# Nanobody mutations against an XRE family transcriptional regulator

The target is an XRE family transcriptional regulator from Alphaproteobacteria.

Target sequence: MNFEQKEALARTRKSDPEAIRARLKAARVVVGLGQKEFAEAVQVKQTTYNSQEIKGRPSLEVIRYLHTNHRIDANFILFGDFVQLPGDIQTALFEALSSHD

Starting nanobody, numbered sequentially along the chain: QVQLQESGGGLVQAGGSLRLSCAASGRTFRIFSMGWFRQAPGTEREFVAAITWLSRPPYYADSVKGRFTISIDKAKNTVYLQMNSLKPEDTAVYYCAALALDVSSKVREYWGQGTQVTVSS

The predicted pose of the binder on its target:
């Protein structure tokens, strides 16, 4: 996958809710938890997290958790930048983004 | 489809140990994580432990920390749960779960059939 294909898949520089939803879901998949267990790990109610993921509107708590515990930063979540990410995480994120939806 | 097969359950006295195994098989697939859940009669299924296919620390429920250890063998697509210092409260059906992608579908949760663990006083 070349750089332009990666930018298209990550929707780099797109910050609409649909783009953020796709990246947020991919991040949770890479973390390796279902919505319930992820919400528990972040320490938010499951229904609150599920709404944030569906709407593409992650709270600061979710963004902070992903950065601090998994090195998936806000620039990826909000803006689709990816070159700053650790290589193994970047590979896994693109695999998760490549799934059909 | 990804198929999960648990093994290693049984009857053990309190203070004893068991090792559960779960192998994933099927046509071409990519595993993101595997883990264990358990369900005692009359209760909701509860999370026990999970581990990613990345080199990252595992997750444990508070009730099992220090007693249970989750590990993987990536070459065999197999997850293990070493259960030490078992208590009667650990009695349950233990289910293997995977978060995985096959070649033709979305990322999905896959579940095994479960294996019974019984810890007697």
């Amino acid at each position: 996958m070349n750089f332009e294909q990666k930018e298209a898949l990550a929707r780099t520089r797109k910050s609409d809710p649909e783009a953020i939803r796709a990246r947020l879901k991919a991040a949770r998949v890479v973390v390796g938890l279902g919505q319930k267990e992820f919400a528990e790990a972040v320490q938010v109610k499951q229904t609150t997290y599920n709404s944030q993921e569906i709407k593409g509107r992650p709270s600061l708590e979710v963004i902070r958790y992903l950065h601090t515990n998994h090195r998936i930063d806000a620039n990826f979540i909000l803006f689709g930048d990816f070159v700053q990410l650790p290589g193994d995480i970047q590979t896994a994120l693109f695999e998760a983004l490549s799934s059909h939806d | 489809q990804v198929q999960l097969q648990e093994s290693g359950g049984g009857l053990v006295q309190a203070g004893g140990s068991l090792r559960l195994s779960c192998a994933a098989s099927g046509r071409t697939f990519r595993i993101f994580s595997m883990g264990w859940f358990r369900q005692a009669p009359g209760t909701e299924r509860e999370f026990v432990a999970a581990i990613t296919w990345l080199s990252r620390p595992p997750y444990y429920a508070d009730s099992v920390k220090g007693r249970f250890t989750i590990s993987i063998d990536k070459a065999k697509n197999t997850v293990y749960l070493q259960m030490n210092s078992l208590k009667p409260e650990d009695t349950a059906v233990y289910y293997c779960a995977a978060l995985a992608l096959d070649v033709s579908s979305k990322v999905r949760e896959y579940w095994g059939q479960g294996t019974q663990v019984t810890v007697s006083s």

All structures and effects described here come from computation, not experiment.

## Step 1: L to I at position 54

If the binder acquires L to I at position 54, which way is binding predicted to move? Downward, so the starting design stays. In CDR2, L54 rests against target D88 and A92, whereas I54 only grazes target V30, D88 and I89. Isoleucine branches closer to the backbone, which may keep it from settling against this helix.

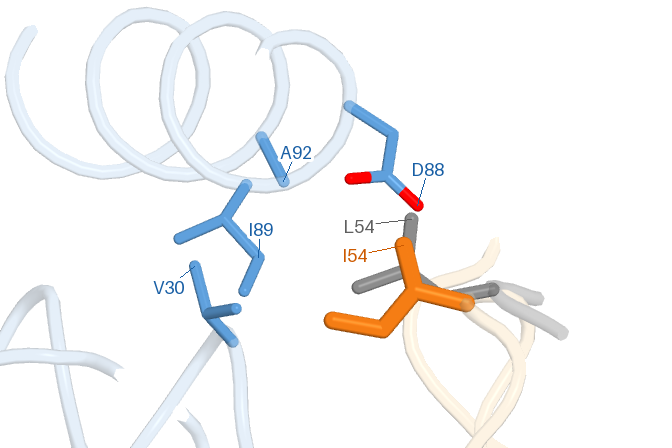
L to I at position 54 near target V30, D88, I89 and A92, with the old side chain gray, the new one orange and target residues blue. Throughout, dashed lines are the polar contacts of just the one model drawn; the text counts only contacts that most of the models share.

## Step 2: T to N at position 52

Does T to N at position 52 make the binder stick better? Yes, predicted binding improves, and this becomes the best design so far. Either CDR2 residue only brushes the target around V30 and V31, so the benefit may be indirect. Binder L54 now meets target I89, and binder Y59 lies against target A41 and hydrogen-bonds to its backbone. Binder R56 gives up its packing and backbone hydrogen bond with target H70.

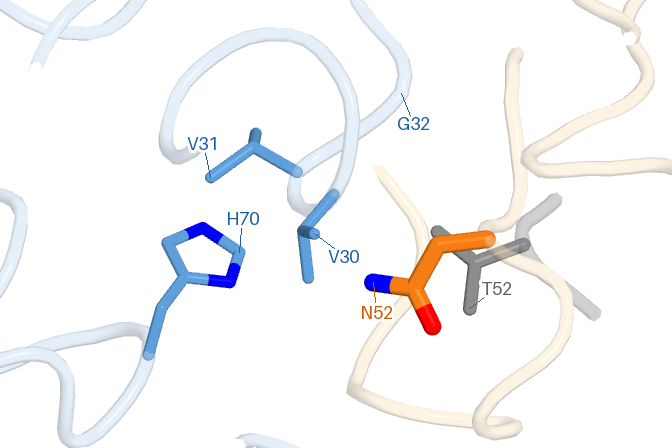
T to N at position 52, with target V30, V31, G32 and H70.

## Step 3: F to Y at position 32, A to F at position 50

Are F to Y at position 32 and A to F at position 50 worth keeping together? No, predicted binding declines sharply. In CDR1, F32 sits against target V29, E95 and A96, while Y32 keeps V29 but trades the others for V30 and A92. In CDR2, F50 presses on target L33, which A50 scarcely reaches. This step cannot divide the blame between them.

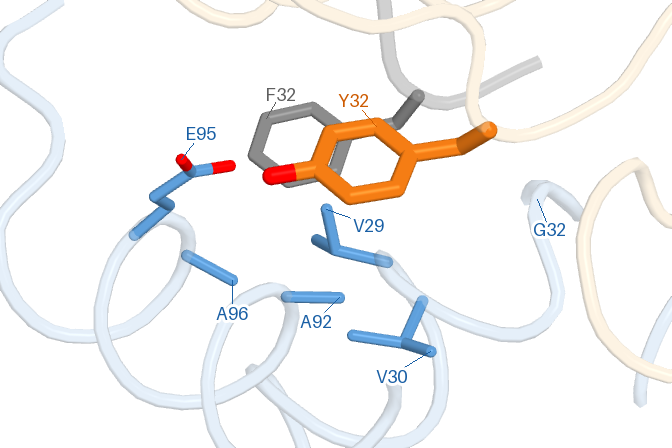
F to Y at position 32, with target V29, V30, A92, E95 and A96.

## Step 4: F to L at position 32, L to I at position 54

How does predicted binding shift with F to L at position 32 and L to I at position 54? It falls steeply, and no reliable bound arrangement emerges. The pair alters both the ring beside target V29, E95 and A96 and the leucine beside target D88 and I89. I54 was already unfavorable alone, and losing the ring may compound that.

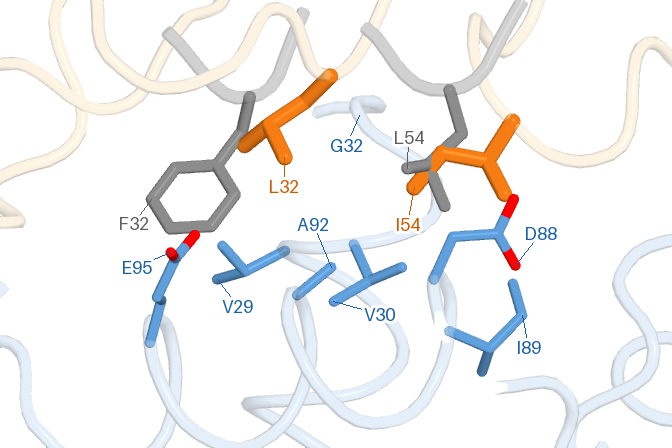
F to L at position 32 and L to I at position 54, with target V29, D88, I89 and E95.

## Step 5: F to Y at position 32

Is the prediction for F to Y at position 32 alone tighter, looser or the same? Looser, though less so than in step 3. Y32 contacts target V29 and V30 but leaves E95 and A96. The added hydroxyl probably displaces the ring, and new hydrogen bonds from binder N52 to the backbone of target V30 and V31 do not compensate.

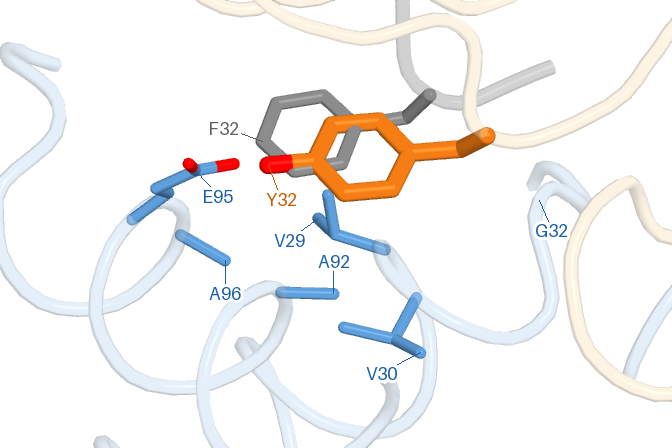
F to Y at position 32, with target V29, V30, E95 and A96.

## Step 6: S to G at position 105, V to I at position 107

True or false: S to G at position 105 with V to I at position 107 weakens predicted binding? False, it strengthens, and both CDR3 mutations join the best design so far. Like S105, G105 forms a backbone-to-backbone hydrogen bond with target H100. V107 contacts only target V29, while the larger I107 also reaches A96 and S99. Better filling is a plausible cause, though neither mutation is tested alone.

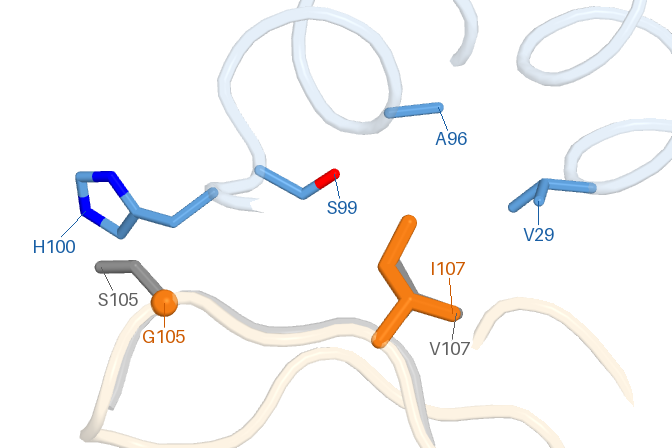
V to I at position 107 and S to G at position 105, with target V29, A96, S99 and H100.

## Step 7: S to D at position 104

Where would S to D at position 104 take predicted binding? Probably nowhere, and the serine stays. In CDR3, S104 just skims target H100, and D104 makes no lasting contact, so the new charge seems to have no partner.

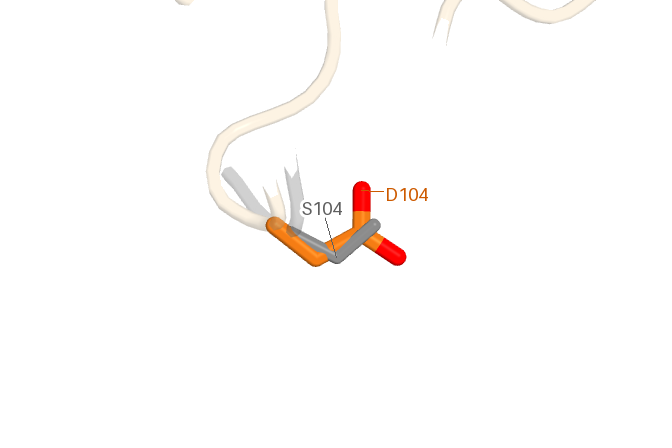
S to D at position 104, with no target residue close enough to be drawn.

## Step 8: N to Y at position 52, L to F at position 101

Do N to Y at position 52 and L to F at position 101 help the binder hold on? No, predicted binding is much worse, with no dependable placement on the target. N52 lies lightly against target V30, V31 and H70, and L101 in CDR3 rests on target S99. Either new ring could be too bulky for its site.

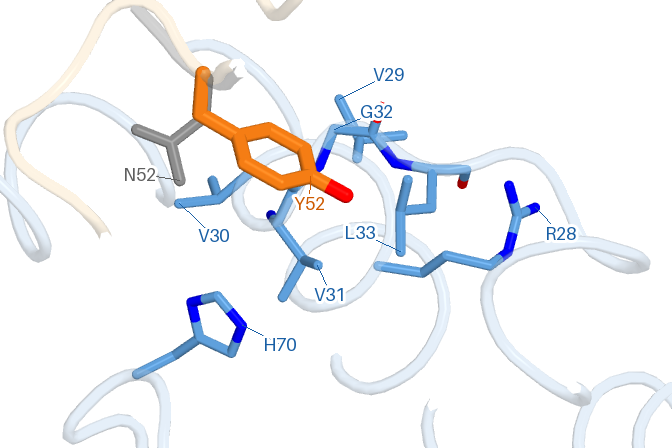
N to Y at position 52, laid onto the earlier design's pose, with target V30, V31, G32 and H70.

## Step 9: R to N at position 30, G to A at position 105

Would R to N at position 30 and G to A at position 105 be worth adopting? No, predicted binding drops heavily and the binder's position becomes uncertain. In CDR1, R30 forms a salt bridge with target E95, which neutral asparagine cannot replace. A105 adds a methyl group beside the backbone bond to target H100. Since serine is tolerated there, the lost bridge is the likelier cause, but it is not isolated.

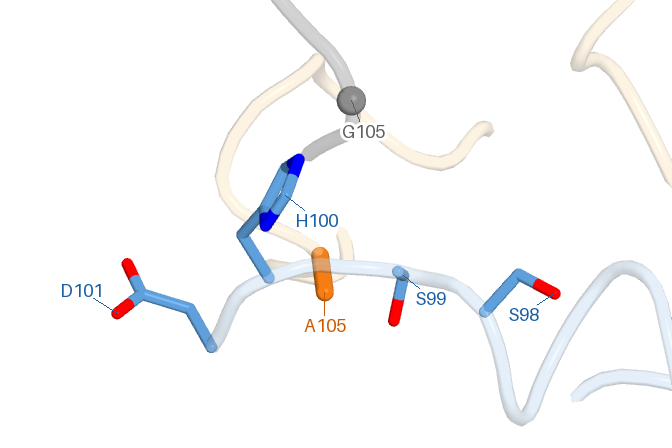
G to A at position 105, laid onto the earlier design's pose, with target S99, H100 and D101.

## Step 10: L to T at position 99

How, if at all, does predicted binding shift with L to T at position 99? It hardly shifts, and the leucine stays. In CDR3, L99 covers target V29 and G32, while T99 only grazes V29. Binder S33 also loses its hydrogen bond to the backbone of target G32. Closer contact between binder N52 and target V31 may offset these losses.

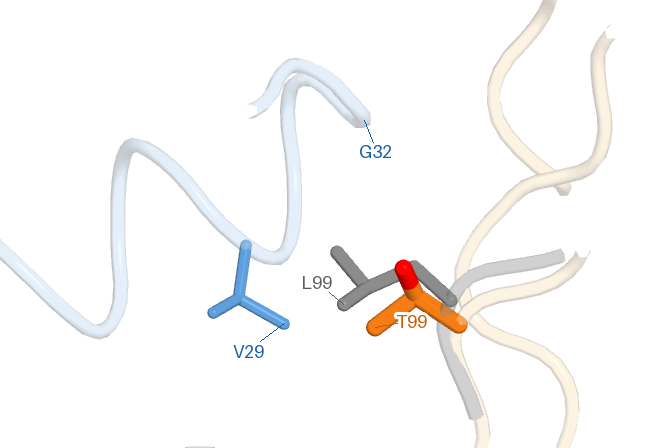
L to T at position 99, with target V29 and G32.

## Step 11: A to F at position 50

What is the predicted verdict on A to F at position 50 alone? Much looser. F50 gains packing on target L33, but binder Y59 loses both L33 and its hydrogen bond to target A41, and binder F32 leaves target E95. The large ring appears to crowd out better contacts than it makes.

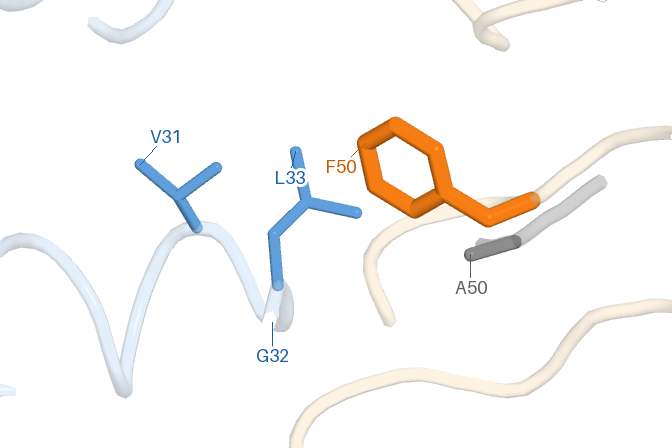
A to F at position 50, with target V31, G32 and L33.

## Step 12: F to S at position 32

True or false: F to S at position 32 makes a weaker binder? True, far weaker in the prediction, with no trustworthy complex. Small, polar serine cannot cover target V29, E95 and A96 as phenylalanine does, which suggests that this ring anchors the interface.

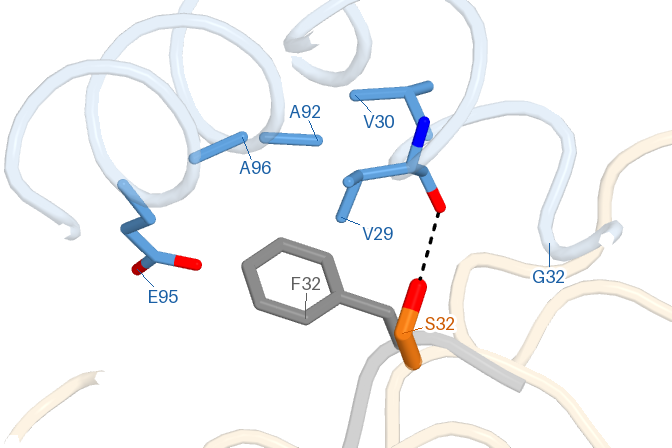
F to S at position 32, with target V29, A92, E95 and A96.

## Step 13: F to L at position 32, G to S at position 105

Which way would predicted binding go with F to L at position 32 and G to S at position 105? Steeply downward, with no clear binding position. Serine at 105 supported the backbone bond to target H100 in earlier designs, so suspicion falls on L32. Leucine is hydrophobic, but may be too small to span target V29, E95 and A96.

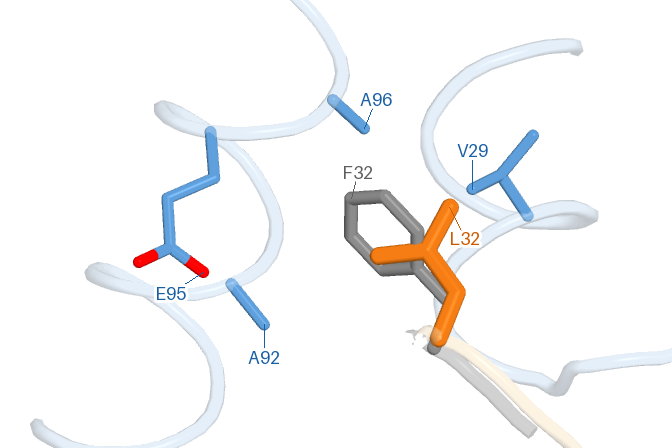
F to L at position 32, laid onto the earlier design's pose, with target V29, A92, E95 and A96.

## Step 14: L to K at position 54, L to M at position 101

Does the binder grip better with L to K at position 54 and L to M at position 101? No, predicted binding is far worse and the complex is poorly defined. One leucine sits against target D88 and I89, the other against target S99. Lysine could in principle pair with D88, but it brings charge next to nonpolar I89, while methionine is more flexible than leucine. Either could be responsible.

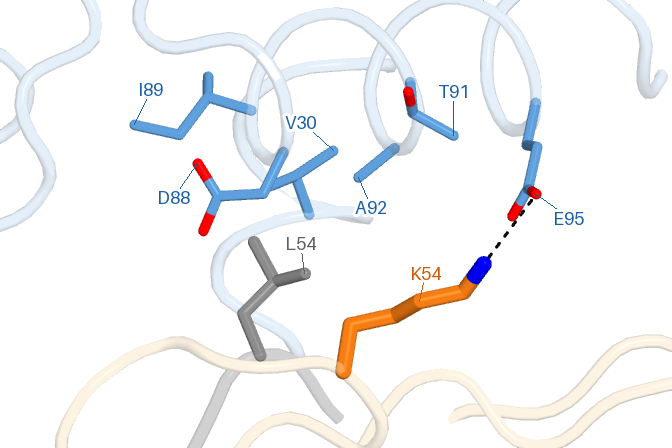
L to K at position 54, with target V30, D88, I89 and A92.

## Step 15: L to T at position 101

Is L to T at position 101 worth keeping? No, predicted binding declines. The shorter T101 scarcely reaches target S99, and binder I107 loses target A96. L101 may therefore both contact the target and support its CDR3 neighbor.

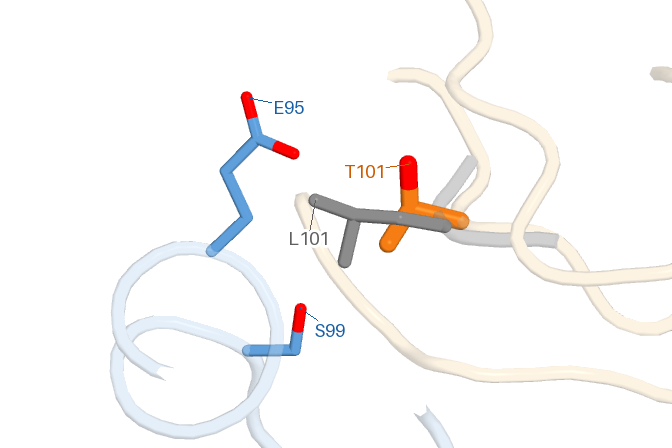
L to T at position 101, with target E95 and S99.

## Step 16: V to S at position 103, E to R at position 109

What happens to predicted binding with V to S at position 103 and E to R at position 109? It rises, and both CDR3 mutations enter the best design so far. Position 103 has no stable target contact before or after. E109 has none either, but R109 forms a salt bridge with target E37. That charge reversal is the likely explanation, although the two mutations are not separated.

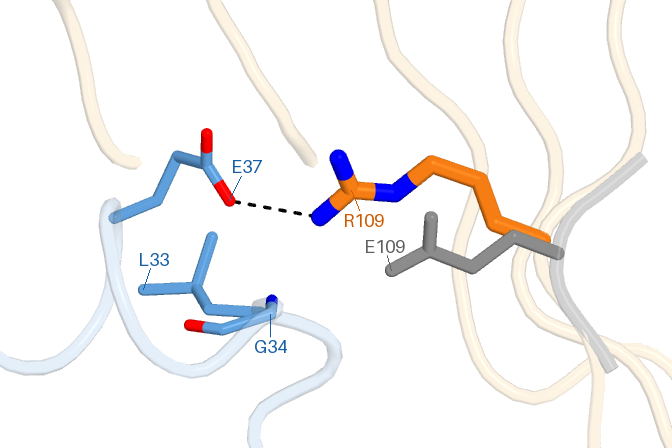
E to R at position 109, with target L33, G34 and E37.

## Step 17: F to Y at position 32, R to K at position 109

Is binding predicted to be tighter, looser or the same with F to Y at position 32 and R to K at position 109? Far looser. Y32 keeps target V29 and hydrogen-bonds to E95 and the A92 backbone, but again loses its packing on E95 and A96. K109, though positive, does not hold the bridge to target E37, perhaps for lack of reach. Binder L54 and L101 also lose target D88 and S99, respectively. The drop is larger than with Y32 alone in step 5, hinting that both mutations contribute.

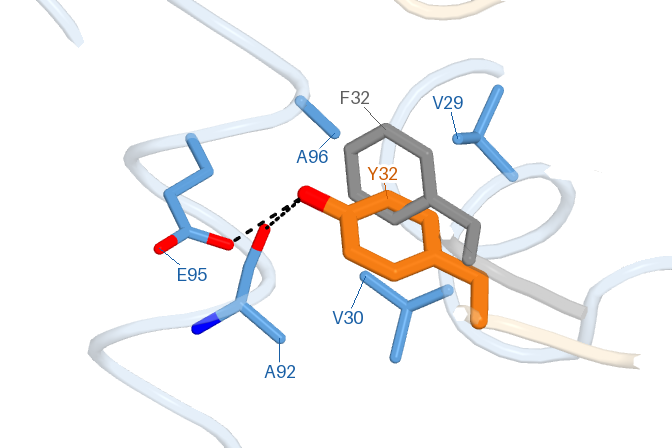
F to Y at position 32, with target V29, A92, E95 and A96.

## Step 18: Y to R at position 59, R to F at position 109

True or false: Y to R at position 59 with R to F at position 109 weakens predicted binding? True, severely, and no convincing complex remains. In CDR2, Y59 lies against target L33, E40 and A41 and hydrogen-bonds to the A41 backbone. R59 lacks that ring, and F109 cannot form a salt bridge with target E37. Their separate costs are unknown.

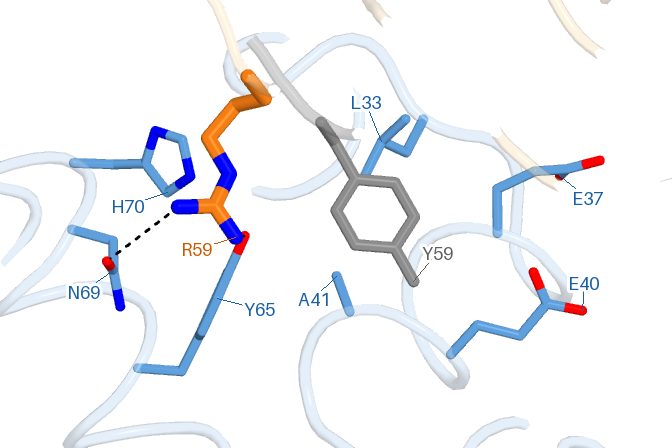
Y to R at position 59, with target L33, E37, E40 and A41.

## The resulting design

The best design overall comes from step 16. It carries N52, S103, G105, I107 and R109, and is predicted to bind far better than the start, with a confidently modelled interface.

Final sequence: QVQLQESGGGLVQAGGSLRLSCAASGRTFRIFSMGWFRQAPGTEREFVAAINWLSRPPYYADSVKGRFTISIDKAKNTVYLQMNSLKPEDTAVYYCAALALDSSGKIRRYWGQGTQVTVSS

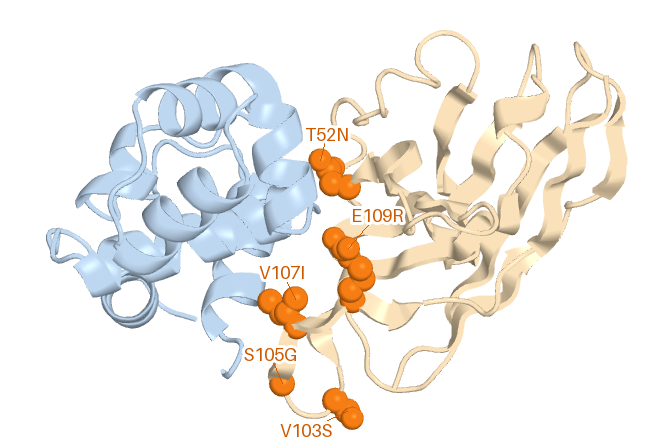
The final complex, with the target pale blue, the binder pale orange and the side chains that differ from the start as orange spheres.

## What this target wants from a binder

The predictions favor a hydrophobic core against target V29 and A96, with phenylalanine at binder position 32 and isoleucine at 107. They favor leucine at binder 54, against target D88 and I89, and at binder 101, against target S99. Binder Y59 and framework residues F37 and F47 cover the stretch from target L33 to A41.

Around this core, the favored design pairs arginines with acids: binder R30, R56 and R109 meet target E95, D88 and E37, respectively, though none is tested alone. Binder S33 and G105 hydrogen-bond to the backbone of target G32 and H100. Asparagine is preferred to threonine at binder 52, while binder 99 and 104 tolerate the changes tried.

The predictions disfavor replacing binder F32, even with tyrosine, placing a bulky ring at binder 50, and swapping L54 for isoleucine or L101 for threonine. A new contact appears to help only when it does not displace more valuable ones.